Learning from single trials: an antibody Fv against a HicB-family protein

The target is a predicted nuclease of the RNase H fold, HicB family, from Planctomicrobium piriforme, and the sequence used may be one domain of it.

Target sequence: MKIGETCRGGFSNTDSDRQKRYGIMARKKHTFQVLVEQDEEGWYVAECPALKGCYTQGKTYEEVMDNIRDVIELCLEELRASGQSVPTQPEIISVRRVEVVI

Starting binder, an antibody Fv with chains VH and VL, each numbered sequentially from its first residue: VH: QVQLPESGPRLVKPSETLSLTCSVSGESVSNRYNRWTWIRQHPGKGLEWIGNIKLNGRTHYSPSLKTRLTISIDTSKNQFYLRLNSATAADTAVYYCARFKLTLHSGFRAYGAMDVWGQGTTVTVSS VL: DIVMTQSPLSLPVTPGEPASISCRSSQSRIPEPFRNLLDWYLQKPGQSPQLLIYLVSNRFSGVPDRFSGSGSGTYFTLKISRVEAEDVGVYYCMQSFRFPLTFGQGTKVEIK

Predicted complex (target, then binder):
Amino acid sequence: MKIGETCRGGFSNTDSDRQKRYGIMARKKHTFQVLVEQDEEGWYVAECPALKGCYTQGKTYEEVMDNIRDVIELCLEELRASGQSVPTQPEIISVRRVEVVI
Amino acid sequence: QVQLPESGPRLVKPSETLSLTCSVSGESVSNRYNRWTWIRQHPGKGLEWIGNIKLNGRTHYSPSLKTRLTISIDTSKNQFYLRLNSATAADTAVYYCARFKLTLHSGFRAYGAMDVWGQGTTVTVSS
Amino acid sequence: DIVMTQSPLSLPVTPGEPASISCRSSQSRIPEPFRNLLDWYLQKPGQSPQLLIYLVSNRFSGVPDRFSGSGSGTYFTLKISRVEAEDVGVYYCMQSFRFPLTFGQGTKVEIK
């Protein structure tokens, strides 16, 4: 399993170079809600709903969490490079199963 | 300009360990978004992905090679390595290192692809 | 393992004529966010492979616009609108959806 790095995410180390160009910049800790599902083949699929296009997968729970961290950081670096702010995250009130018959 | 020259012995005896080095230049191996990759090509055949490694040490290995395969990274030397134990004639191939780079398409569509390849090194496993 | 099947395996072409290569994936169920993790690589004679197309249809930097890719899910096509002498070599599709990453068998394009 594994989409490998094919979680469609990743950045180069140009983020390090940008930080050097801007001099010393304060880093802020950001926390994001991540939804993790397991598909019928046992693969984990993760999404960060606050960030556009932030999806990945992995063969184990630990792997998908490692991968989604990479994609989140990738998306945040793009927001910073384009001058955009980190999005406000909506509160999750509940997650429920609903059965229907058709 | 990122370059990925491969190096190592060109002749390996059966049962010995095939060991190769990929020397990364023009970029640091310490990039969390790169998956440092080995690929091989048997004589007259197509490409076979062998495995990769991330900066945090996580690896993925081809199932057919997994029991004999180790990929490792040395950030102080800016290199990553291939070790394939118990070599046989079936391991004779051209070996490539490659950078699988994760990035964004159009600012929001993440993808990865092998956008830089080494020149390849031929390894022959023979008595 | 996901098997990628290319057709044809050998493709002699006349310069200036179009060429088309197909690639079919053995993986039938793919979550929507990951359906297009398919790349094309070209290995010119005596050279290392080079990235040609990523995400099914996007030309990598420096790739001429005579190359185009299409498809989705399980069936993909690479087209060359007018083959030039520099286009000879072996073309490989590769899926990057799940490990192990797998290439097609290759399609050898040559001038007849």
């Amino acid at each position: 399993m594994k989409i490998g790095e094919t979680c469609r995410g990743g950045f180069s180390n140009t983020d390090s170079d940008r930080q050097k160009r801007y001099g010393i910049m304060a880093r802020k800790k950001h926390t994001f809600q991540v939804l993790v599902e397991q598909d019928e083949e046992g693969w984990y699929v993760a999404e960060c709903p606050a960030l556009k296009g932030c999806y990945t997968q992995g063969k184990t729970y630990e792997e998908v969490m490692d991968n989604i961290r990479d994609v989140i950081e990738l998306c945040l670096e793009e927001l910073r490079a384009s001058g955009q702010s980190v999005p406000t995250q909506p509160e999750i009130i509940s997650v429920r199963r609903v059965e229907v018959v058709i | 300009q990122v370059q990925l020259p491969e190096s190592g012995p060109r002749l390996v005896k059966p049962s010995e360990t095939l060991s190769l080095t990929c020397s990364v230049s023009g970029e640091s191996v310490s990039n969390r978004y790169n998956r440092w990759t080995w690929i091989r090509q048997h004589p007259g055949k197509g490409l076979e992905w062998i495995g990769n490694i991330k900066l945090n040490g996580r690896t993925h290995y081809s199932p057919s090679l997994k029991t004999r395969l180790t990929i490792s990274i040395d950030t102080s030397k800016n290199q990553f390595y291939l070790r394939l134990n118990s070599a046989t004639a079936a391991d004779t191939a051209v070996y490539y290192c490659a950078r699988f780079k994760l990035t964004l398409h159009s600012g929001f569509r993440a993808y990865g692809a092998m956008d830089v390849w080494g020149q390849g090194t031929t390894v022959t496993v023979s008595s | 393992d996901i098997v990628m099947t290319q057709s044809p395996l050998s493709l002699p072409v006349t310069p200036g004529e179009p060429a088309s290569i197909s690639c079919r994936s053995s993986q039938s169920r793919i979550p929507e966010p990951f359906r297009n993790l398919l790349d094309w690589y070209l290995q010119k004679p005596g050279q290392s492979p080079q990235l040609l197309i990523y995400l099914v249809s996007n030309r990598f930097s420096g790739v001429p616009d005579r190359f185009s890719g299409s498809g989705s899910g399980t069936y993909f096509t690479l087209k060359i609108s007018r083959v030039e002498a520099e286009d000879v070599g072996v073309y490989y599709c590769m899926q990057s959806f799940r490990f192990p990453l797998t290439f097609g068998q290759g399609t050898k394009v040559e001038i007849k």

Every structure and every binding outcome below is computed, with no laboratory measurement behind it, so whether any of these designs really binds is unknown.

Trial 1. VH arginine 109 to tyrosine, VL serine 96 to tyrosine and VL phenylalanine 97 to glutamate, binder against the target: a predicted regression from the reference, which here is the starting design and stays in place. In CDR-L3, Phe97 packs against target Ile3 and Gln57, and its backbone hydrogen-bonds to Gln57. Glu97 keeps the backbone bond but loses the packing. The other two positions, in CDR-H3 and CDR-L3, have no steady target contact before or after. A likely factor is that glutamate puts a charge where an aromatic ring was packed, though three substitutions came together.

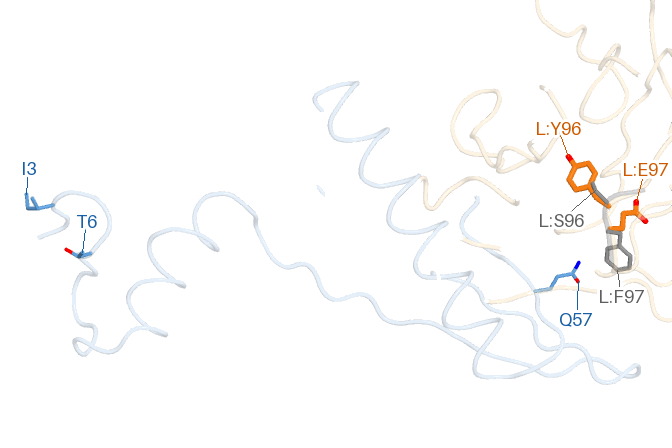
Close-up of VL phenylalanine 97 to glutamate and serine 96 to tyrosine, with the old side chains gray, the new ones orange and target residues Ile3, Thr6 and Gln57 blue. The close-ups each come from a single predicted structure, whose polar contacts are dashed; the text goes by what most predictions agree on, which may be fewer bonds.

Trial 2. Grafting VH tyrosine 33 to tryptophan, VL serine 96 to phenylalanine and VL phenylalanine 97 to aspartate onto the reference is predicted to loosen its grip on the target, so the reference is kept. In CDR-H1, Tyr33 packs on target Leu74, and Trp33 covers both Leu74 and Glu73. Phe96 finds no steady partner. Asp97 holds the backbone bond to target Gln57 but gives up the packing on Ile3 and Gln57. The visible loss is therefore at VL 97, where an acid again replaces the ring, but the trial cannot separate the three changes.

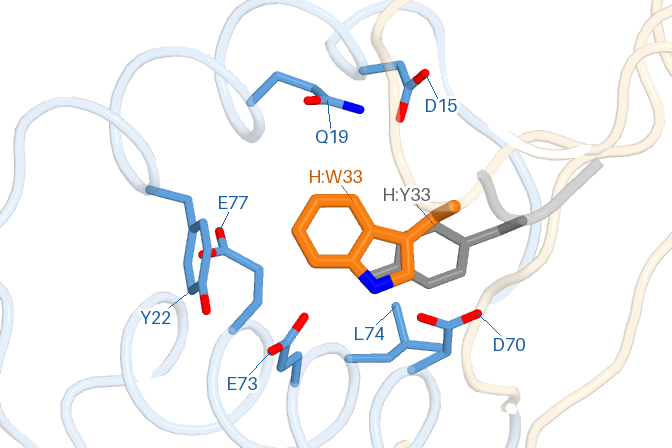
Close-up of VH tyrosine 33 to tryptophan, with target residues Asp70, Glu73, Leu74 and Glu77 among those drawn.

Trial 3. After VH serine 30 to lysine, VH phenylalanine 100 to tyrosine and VL arginine 98 to tryptophan, the binder is predicted to show a loss in affinity relative to the reference, which stands. Arg98, in CDR-L3, forms salt bridges with target Asp39 and Glu41, hydrogen-bonds to Gln57 and packs on Met1, Lys2, Ile3 and Trp43. Trp98 packs only on Trp43 and Gln57. The two VH positions make no steady contact in either version. Tryptophan carries no charge to pair with the two acids, which may explain part of the loss; the binder also settles into a different pose.

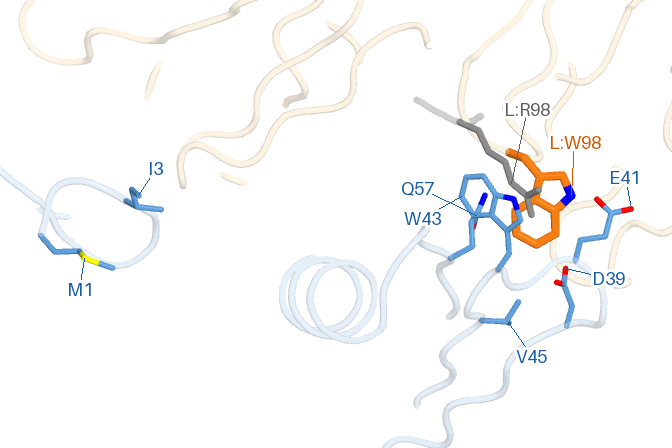
Close-up of VL arginine 98 to tryptophan, with target residues Asp39, Glu41, Trp43 and Gln57 among those drawn.

Trial 4. With VH leucine 104 to lysine, the binder is expected to bind just as tightly, and the reference is not replaced. Leu104, in CDR-H3, packs on target Phe11, Leu74 and Glu78. Lys104 packs on Leu74, Cys75 and Glu78 and adds a salt bridge with Glu78. The new charge pairing may offset the lost contact with Phe11, but the predicted pose is different, so the two side chains are not compared in identical surroundings.

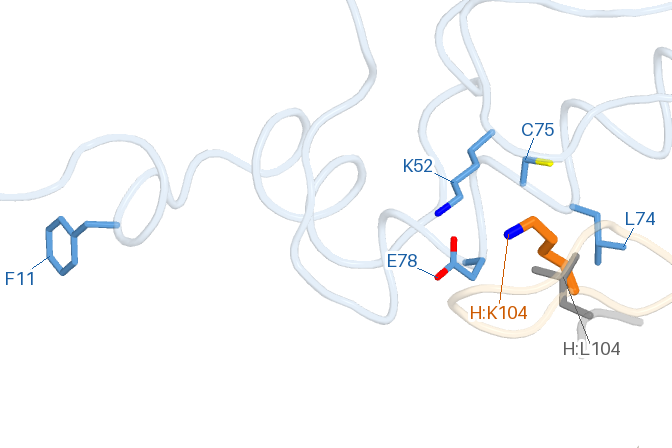
Close-up of VH leucine 104 to lysine, with target residues Phe11, Lys52, Leu74, Cys75 and Glu78 drawn.

Trial 5. VH leucine 102 to alanine, set against the reference: worse, by prediction, so the reference carries on. This CDR-H3 leucine packs on target Gly10. Alanine at the same position only grazes target Leu74, in a changed pose. This is a single substitution, so the outcome belongs to it, and the plainest inference is that the smaller side chain offers too little nonpolar surface.

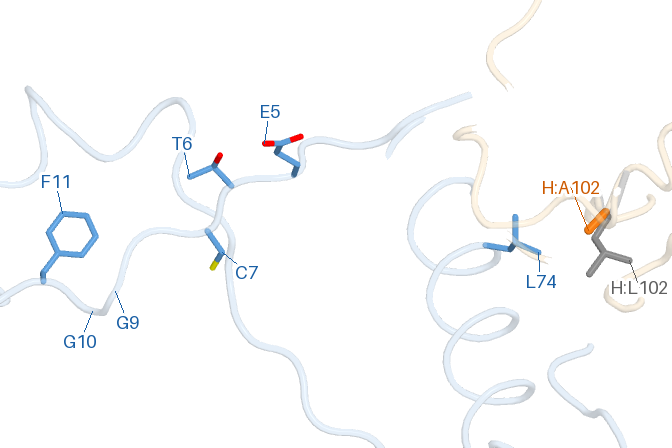
Close-up of VH leucine 102 to alanine, with target residues Gly9, Gly10, Phe11 and Leu74 among those drawn.

Trial 6. VH serine 28 to aspartate, VH arginine 35 to histidine and VL phenylalanine 34 to serine, binder against the target: a predicted regression from the reference, which remains. In CDR-H1, Arg35 forms a salt bridge with target Asp70, despite having like-charged Lys2 nearby; His35 has no steady contact. In CDR-L1, Phe34 packs on target Val45, Tyr55, Thr56 and Gln57, whereas Ser34 only hydrogen-bonds to Gln57. Position 28 touches nothing steadily either way. VL Pro33 gains packing on Val45 and Thr56, but VH Lys54 loses its salt bridge with Asp66. Lost charge pairing and lost aromatic packing are both plausible causes, and they cannot be told apart here.

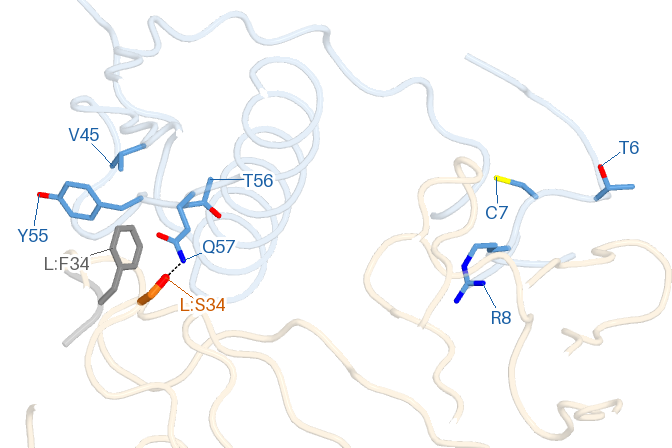
Close-up of VL phenylalanine 34 to serine, with target residues Val45, Tyr55, Thr56 and Gln57 among those drawn.

Trial 7. Grafting VH glycine 107 to aspartate onto the reference is predicted to leave its grip on the target unchanged, and the reference is retained. Gly107, in CDR-H3, makes only a glancing contact with target Glu78, and Asp107 makes no steady one. With so little contact to lose, parity is unsurprising, although the pose moves somewhat.

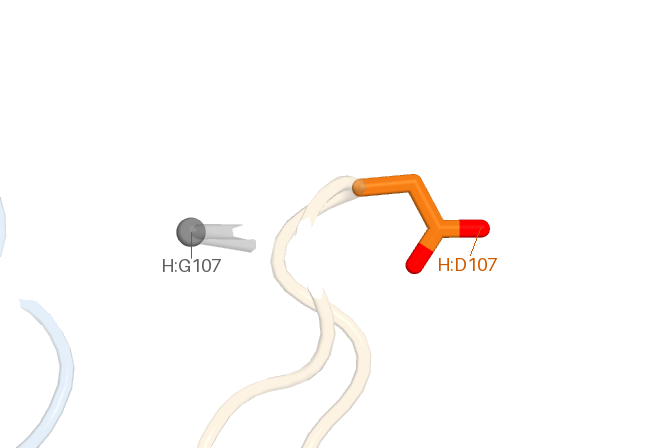
Close-up of VH glycine 107 to aspartate, the old binder laid onto the new pose, with no target residue near enough to be drawn.

Trial 8. After VH arginine 32 to lysine, VH phenylalanine 108 to leucine and VH arginine 109 to alanine, the binder is predicted to show a gain in affinity over the reference, and it becomes the new reference. In CDR-H1, Lys32 keeps the salt bridge with target Glu73 but not the packing. In CDR-H3, Phe108 packs on target Lys52, while Leu108 just grazes Gly53. Ala109 packs on Tyr55, where Arg109 had no steady contact, and neighboring Ala110 now packs on Val71. A closer fit of this loop may contribute, but no single substitution can be credited.

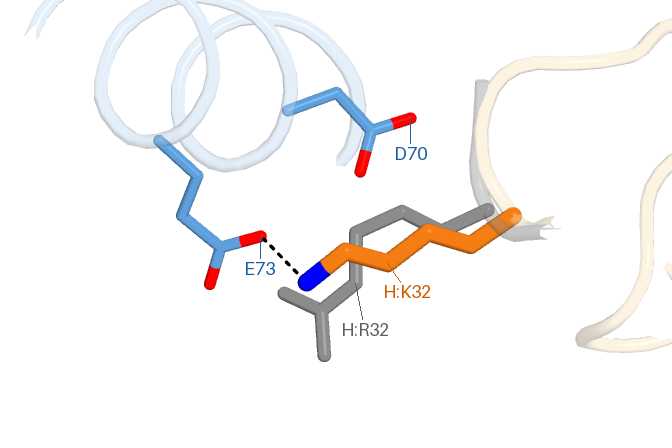
Close-up of VH arginine 32 to lysine, with target residues Asp70 and Glu73 drawn.

Trial 9. With VH leucine 104 to lysine, now tested on the new reference, the binder is expected to bind just as tightly, and the substitution is not carried forward. Leu104 and Lys104 both pack on target Leu74, Cys75 and Glu78. The leucine's backbone bond to Arg8 disappears, while VH Ser106 gains a backbone bond to Glu78. One bond lost and one gained is consistent with parity.

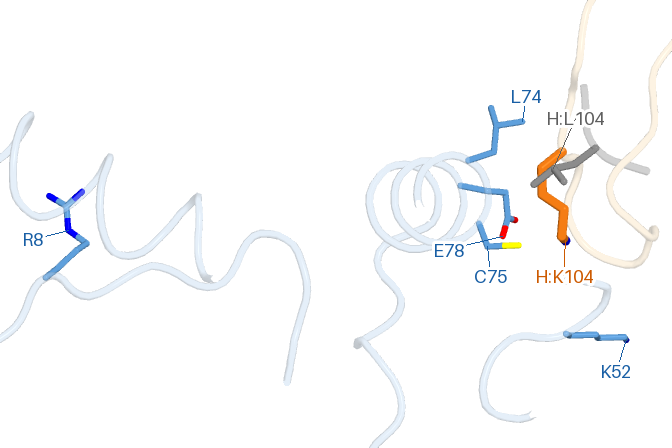
Close-up of VH leucine 104 to lysine on the newer reference, with target residues Arg8, Lys52, Leu74, Cys75 and Glu78 drawn.

Trial 10. VH leucine 108 to glutamine, VL proline 33 to methionine and VL phenylalanine 97 to asparagine, set against the reference: equivalent, by prediction, so the reference holds. Gln108 touches target Gly53 and Tyr55 only lightly, much as Leu108 touches Gly53. Met33 packs on Tyr55 as Pro33 does. Asn97 loses the side-chain packing on Gln57 but keeps the backbone bond. Asparagine is polar yet uncharged, which may make it easier to accommodate than the acids tried at this position.

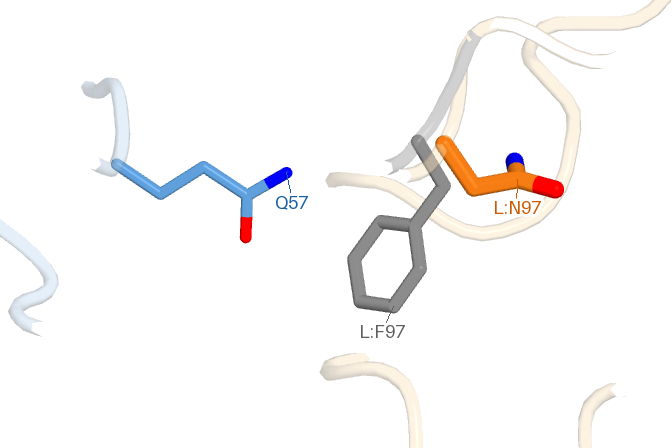
Close-up of VL phenylalanine 97 to asparagine, with target residue Gln57 drawn.

Trial 11. VH leucine 104 to lysine, VH alanine 109 to asparagine and VL arginine 98 to lysine, binder against the target: a predicted improvement on the reference, and all three are carried forward. Lys104 packs on target Gly53 as well as Leu74, Cys75 and Glu78. Asn109 packs on Gly53 and Tyr55, where Ala109 reached only Tyr55. Lys98 keeps the salt bridges with Asp39 and Glu41 and the packing on Trp43, but gives up the hydrogen bond to Gln57. Since lysine 104 alone gave parity on this same reference, the gain depends on the other substitutions or on the combination.

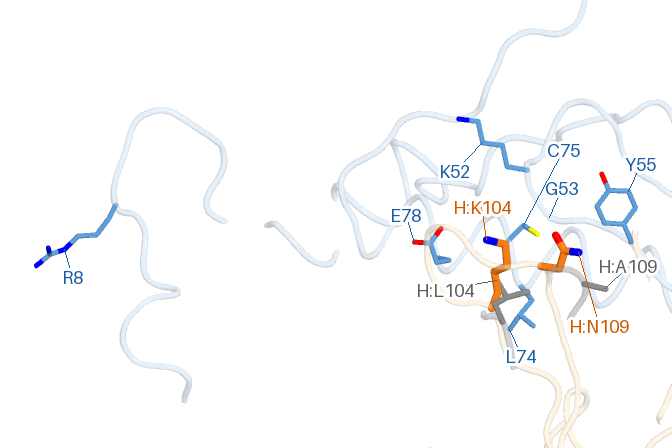
Close-up of VH leucine 104 to lysine and alanine 109 to asparagine, with target residues Gly53, Tyr55, Leu74, Cys75 and Glu78 among those drawn.

Trial 12. Grafting VH lysine 104 to valine, VH asparagine 109 to serine and VL lysine 98 to arginine onto the reference is predicted to loosen its grip on the target, and the reference stays. Val104 packs on target Leu74 and Cys75 but no longer on Gly53 or Glu78. Ser109 only skims Gly53 and Tyr55. Arg98 keeps both salt bridges and regains the bond to Gln57. The visible losses are thus in CDR-H3, where both new side chains are shorter, though the three changes remain unseparated.

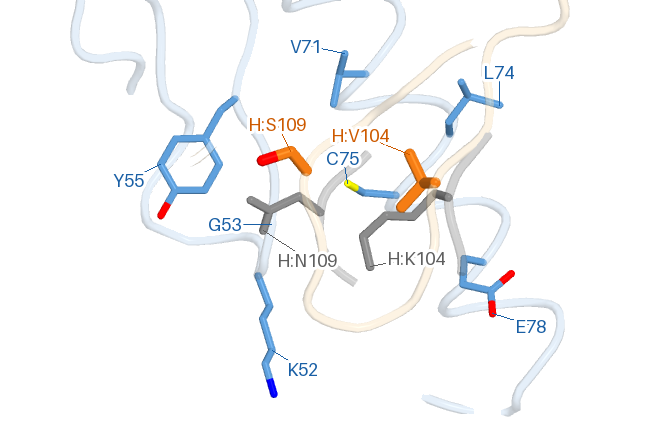
Close-up of VH lysine 104 to valine and asparagine 109 to serine, with target residues Gly53, Tyr55, Leu74, Cys75 and Glu78 among those drawn.

Trial 13. After VH arginine 58 to isoleucine, the binder is predicted to show parity in affinity with the reference, which is unchanged. Arg58, in CDR-H2, packs on target Glu63 and forms a salt bridge with Asp66; Ile58 barely reaches Asp66. Losing a charge pair would suggest a cost, so the contacts do not explain the parity.

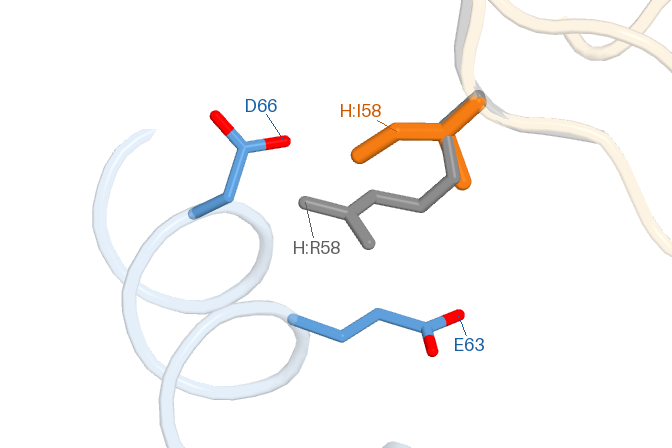
Close-up of VH arginine 58 to isoleucine, the old binder laid onto the new pose, with target residues Glu63 and Asp66 drawn.

Trial 14. With VL arginine 29 to tyrosine, the binder is expected to bind just as tightly, and the reference is kept. Arg29, in CDR-L1, forms a salt bridge with target Glu40, and Tyr29 has no steady contact. Here too a charge pair vanishes without a predicted penalty, which suggests that this one contributes little.

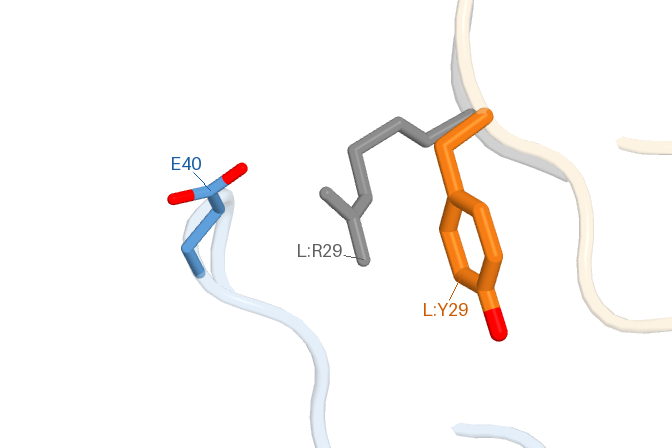
Close-up of VL arginine 29 to tyrosine, with target residue Glu40 drawn.

Trial 15. VL proline 33 to isoleucine, set against the reference: worse, by prediction, so proline remains. Both side chains pack on target Tyr55. VL Phe97 loses its packing on Gln57, but the same loss accompanies the parity of trials 13 and 14, so the contacts leave this result unexplained.

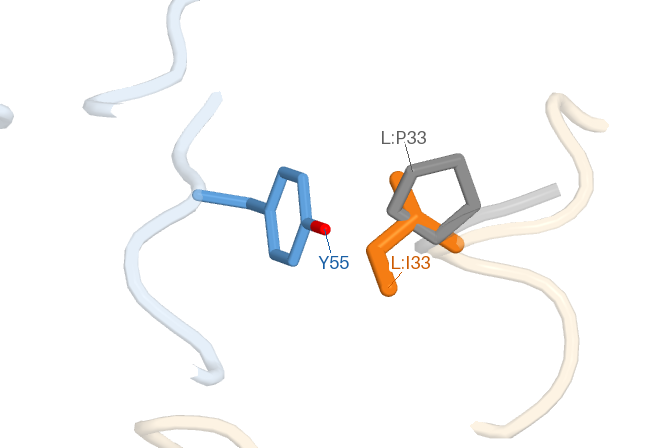
Close-up of VL proline 33 to isoleucine, with target residue Tyr55 drawn.

Trial 16. VH glycine 112 to aspartate, binder against the target: a predicted improvement on the reference, and the substitution is adopted. Position 112, in CDR-H3, has no steady target contact before or after. Changes appear elsewhere: Lys32 adds a salt bridge with target Asp70, Tyr33 exchanges its contacts with Glu77 for a hydrogen bond to Glu73, and Arg35 switches its salt bridge from Asp70 to Glu63. Any benefit is presumably indirect, and the contacts do not show how it arises.

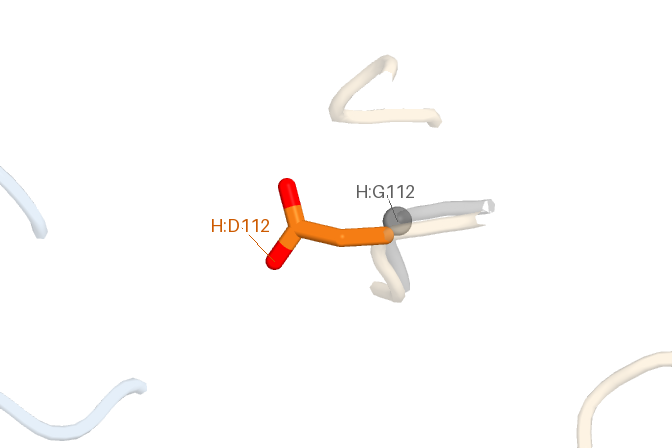
Close-up of VH glycine 112 to aspartate, with no target residue near enough to be drawn.

The design from trial 16 is the overall best, predicted to bind far better than the starting design. It differs at VH 32, 104, 108, 109 and 112 and at VL 98.

Final binder: VH: QVQLPESGPRLVKPSETLSLTCSVSGESVSNKYNRWTWIRQHPGKGLEWIGNIKLNGRTHYSPSLKTRLTISIDTSKNQFYLRLNSATAADTAVYYCARFKLTKHSGLNAYDAMDVWGQGTTVTVSS VL: DIVMTQSPLSLPVTPGEPASISCRSSQSRIPEPFRNLLDWYLQKPGQSPQLLIYLVSNRFSGVPDRFSGSGSGTYFTLKISRVEAEDVGVYYCMQSFKFPLTFGQGTKVEIK

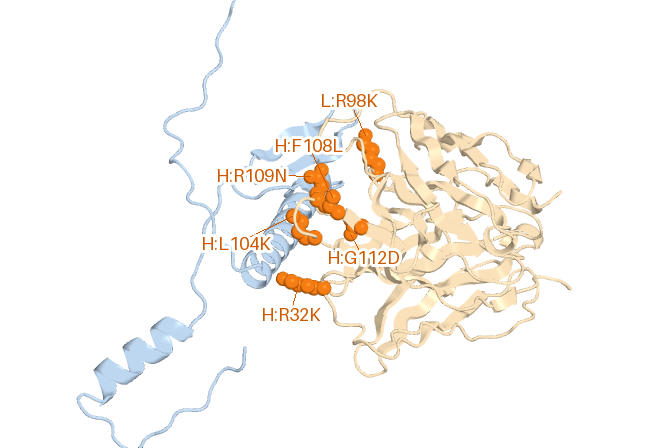
The whole final complex, target pale blue and binder pale orange, with the side chains that differ from the start shown as orange spheres.

What do the predictions favor against this target? Its helix presents a row of acids, Glu63, Asp66, Asp70 and Glu73, which VH meets with basic side chains at 32, 35, 54 and 58. Keeping positive charge there is sensible, though position 58 tolerates isoleucine and the evidence at 35 comes from a mixed trial. Beside the acids, VH 102 needs a sizeable nonpolar side chain, since alanine alone is predicted to weaken binding. VH 104 accepts leucine or lysine, both long enough to cover Leu74 and Cys75. Asparagine at VH 109 packs on Gly53 and Tyr55 and belongs to the best combination.

On the VL side, position 98 wants a basic residue facing Asp39 and Glu41; lysine and arginine have not been compared alone. Position 34 probably favors an aromatic ring over Val45 and Tyr55. Proline suits position 33 better than isoleucine. At position 97, phenylalanine is the safe choice, asparagine may be tolerated, and acids are best avoided, as both trials containing one fared worse. Finally, VH 112 is a reminder that a residue without target contact can still matter to the prediction.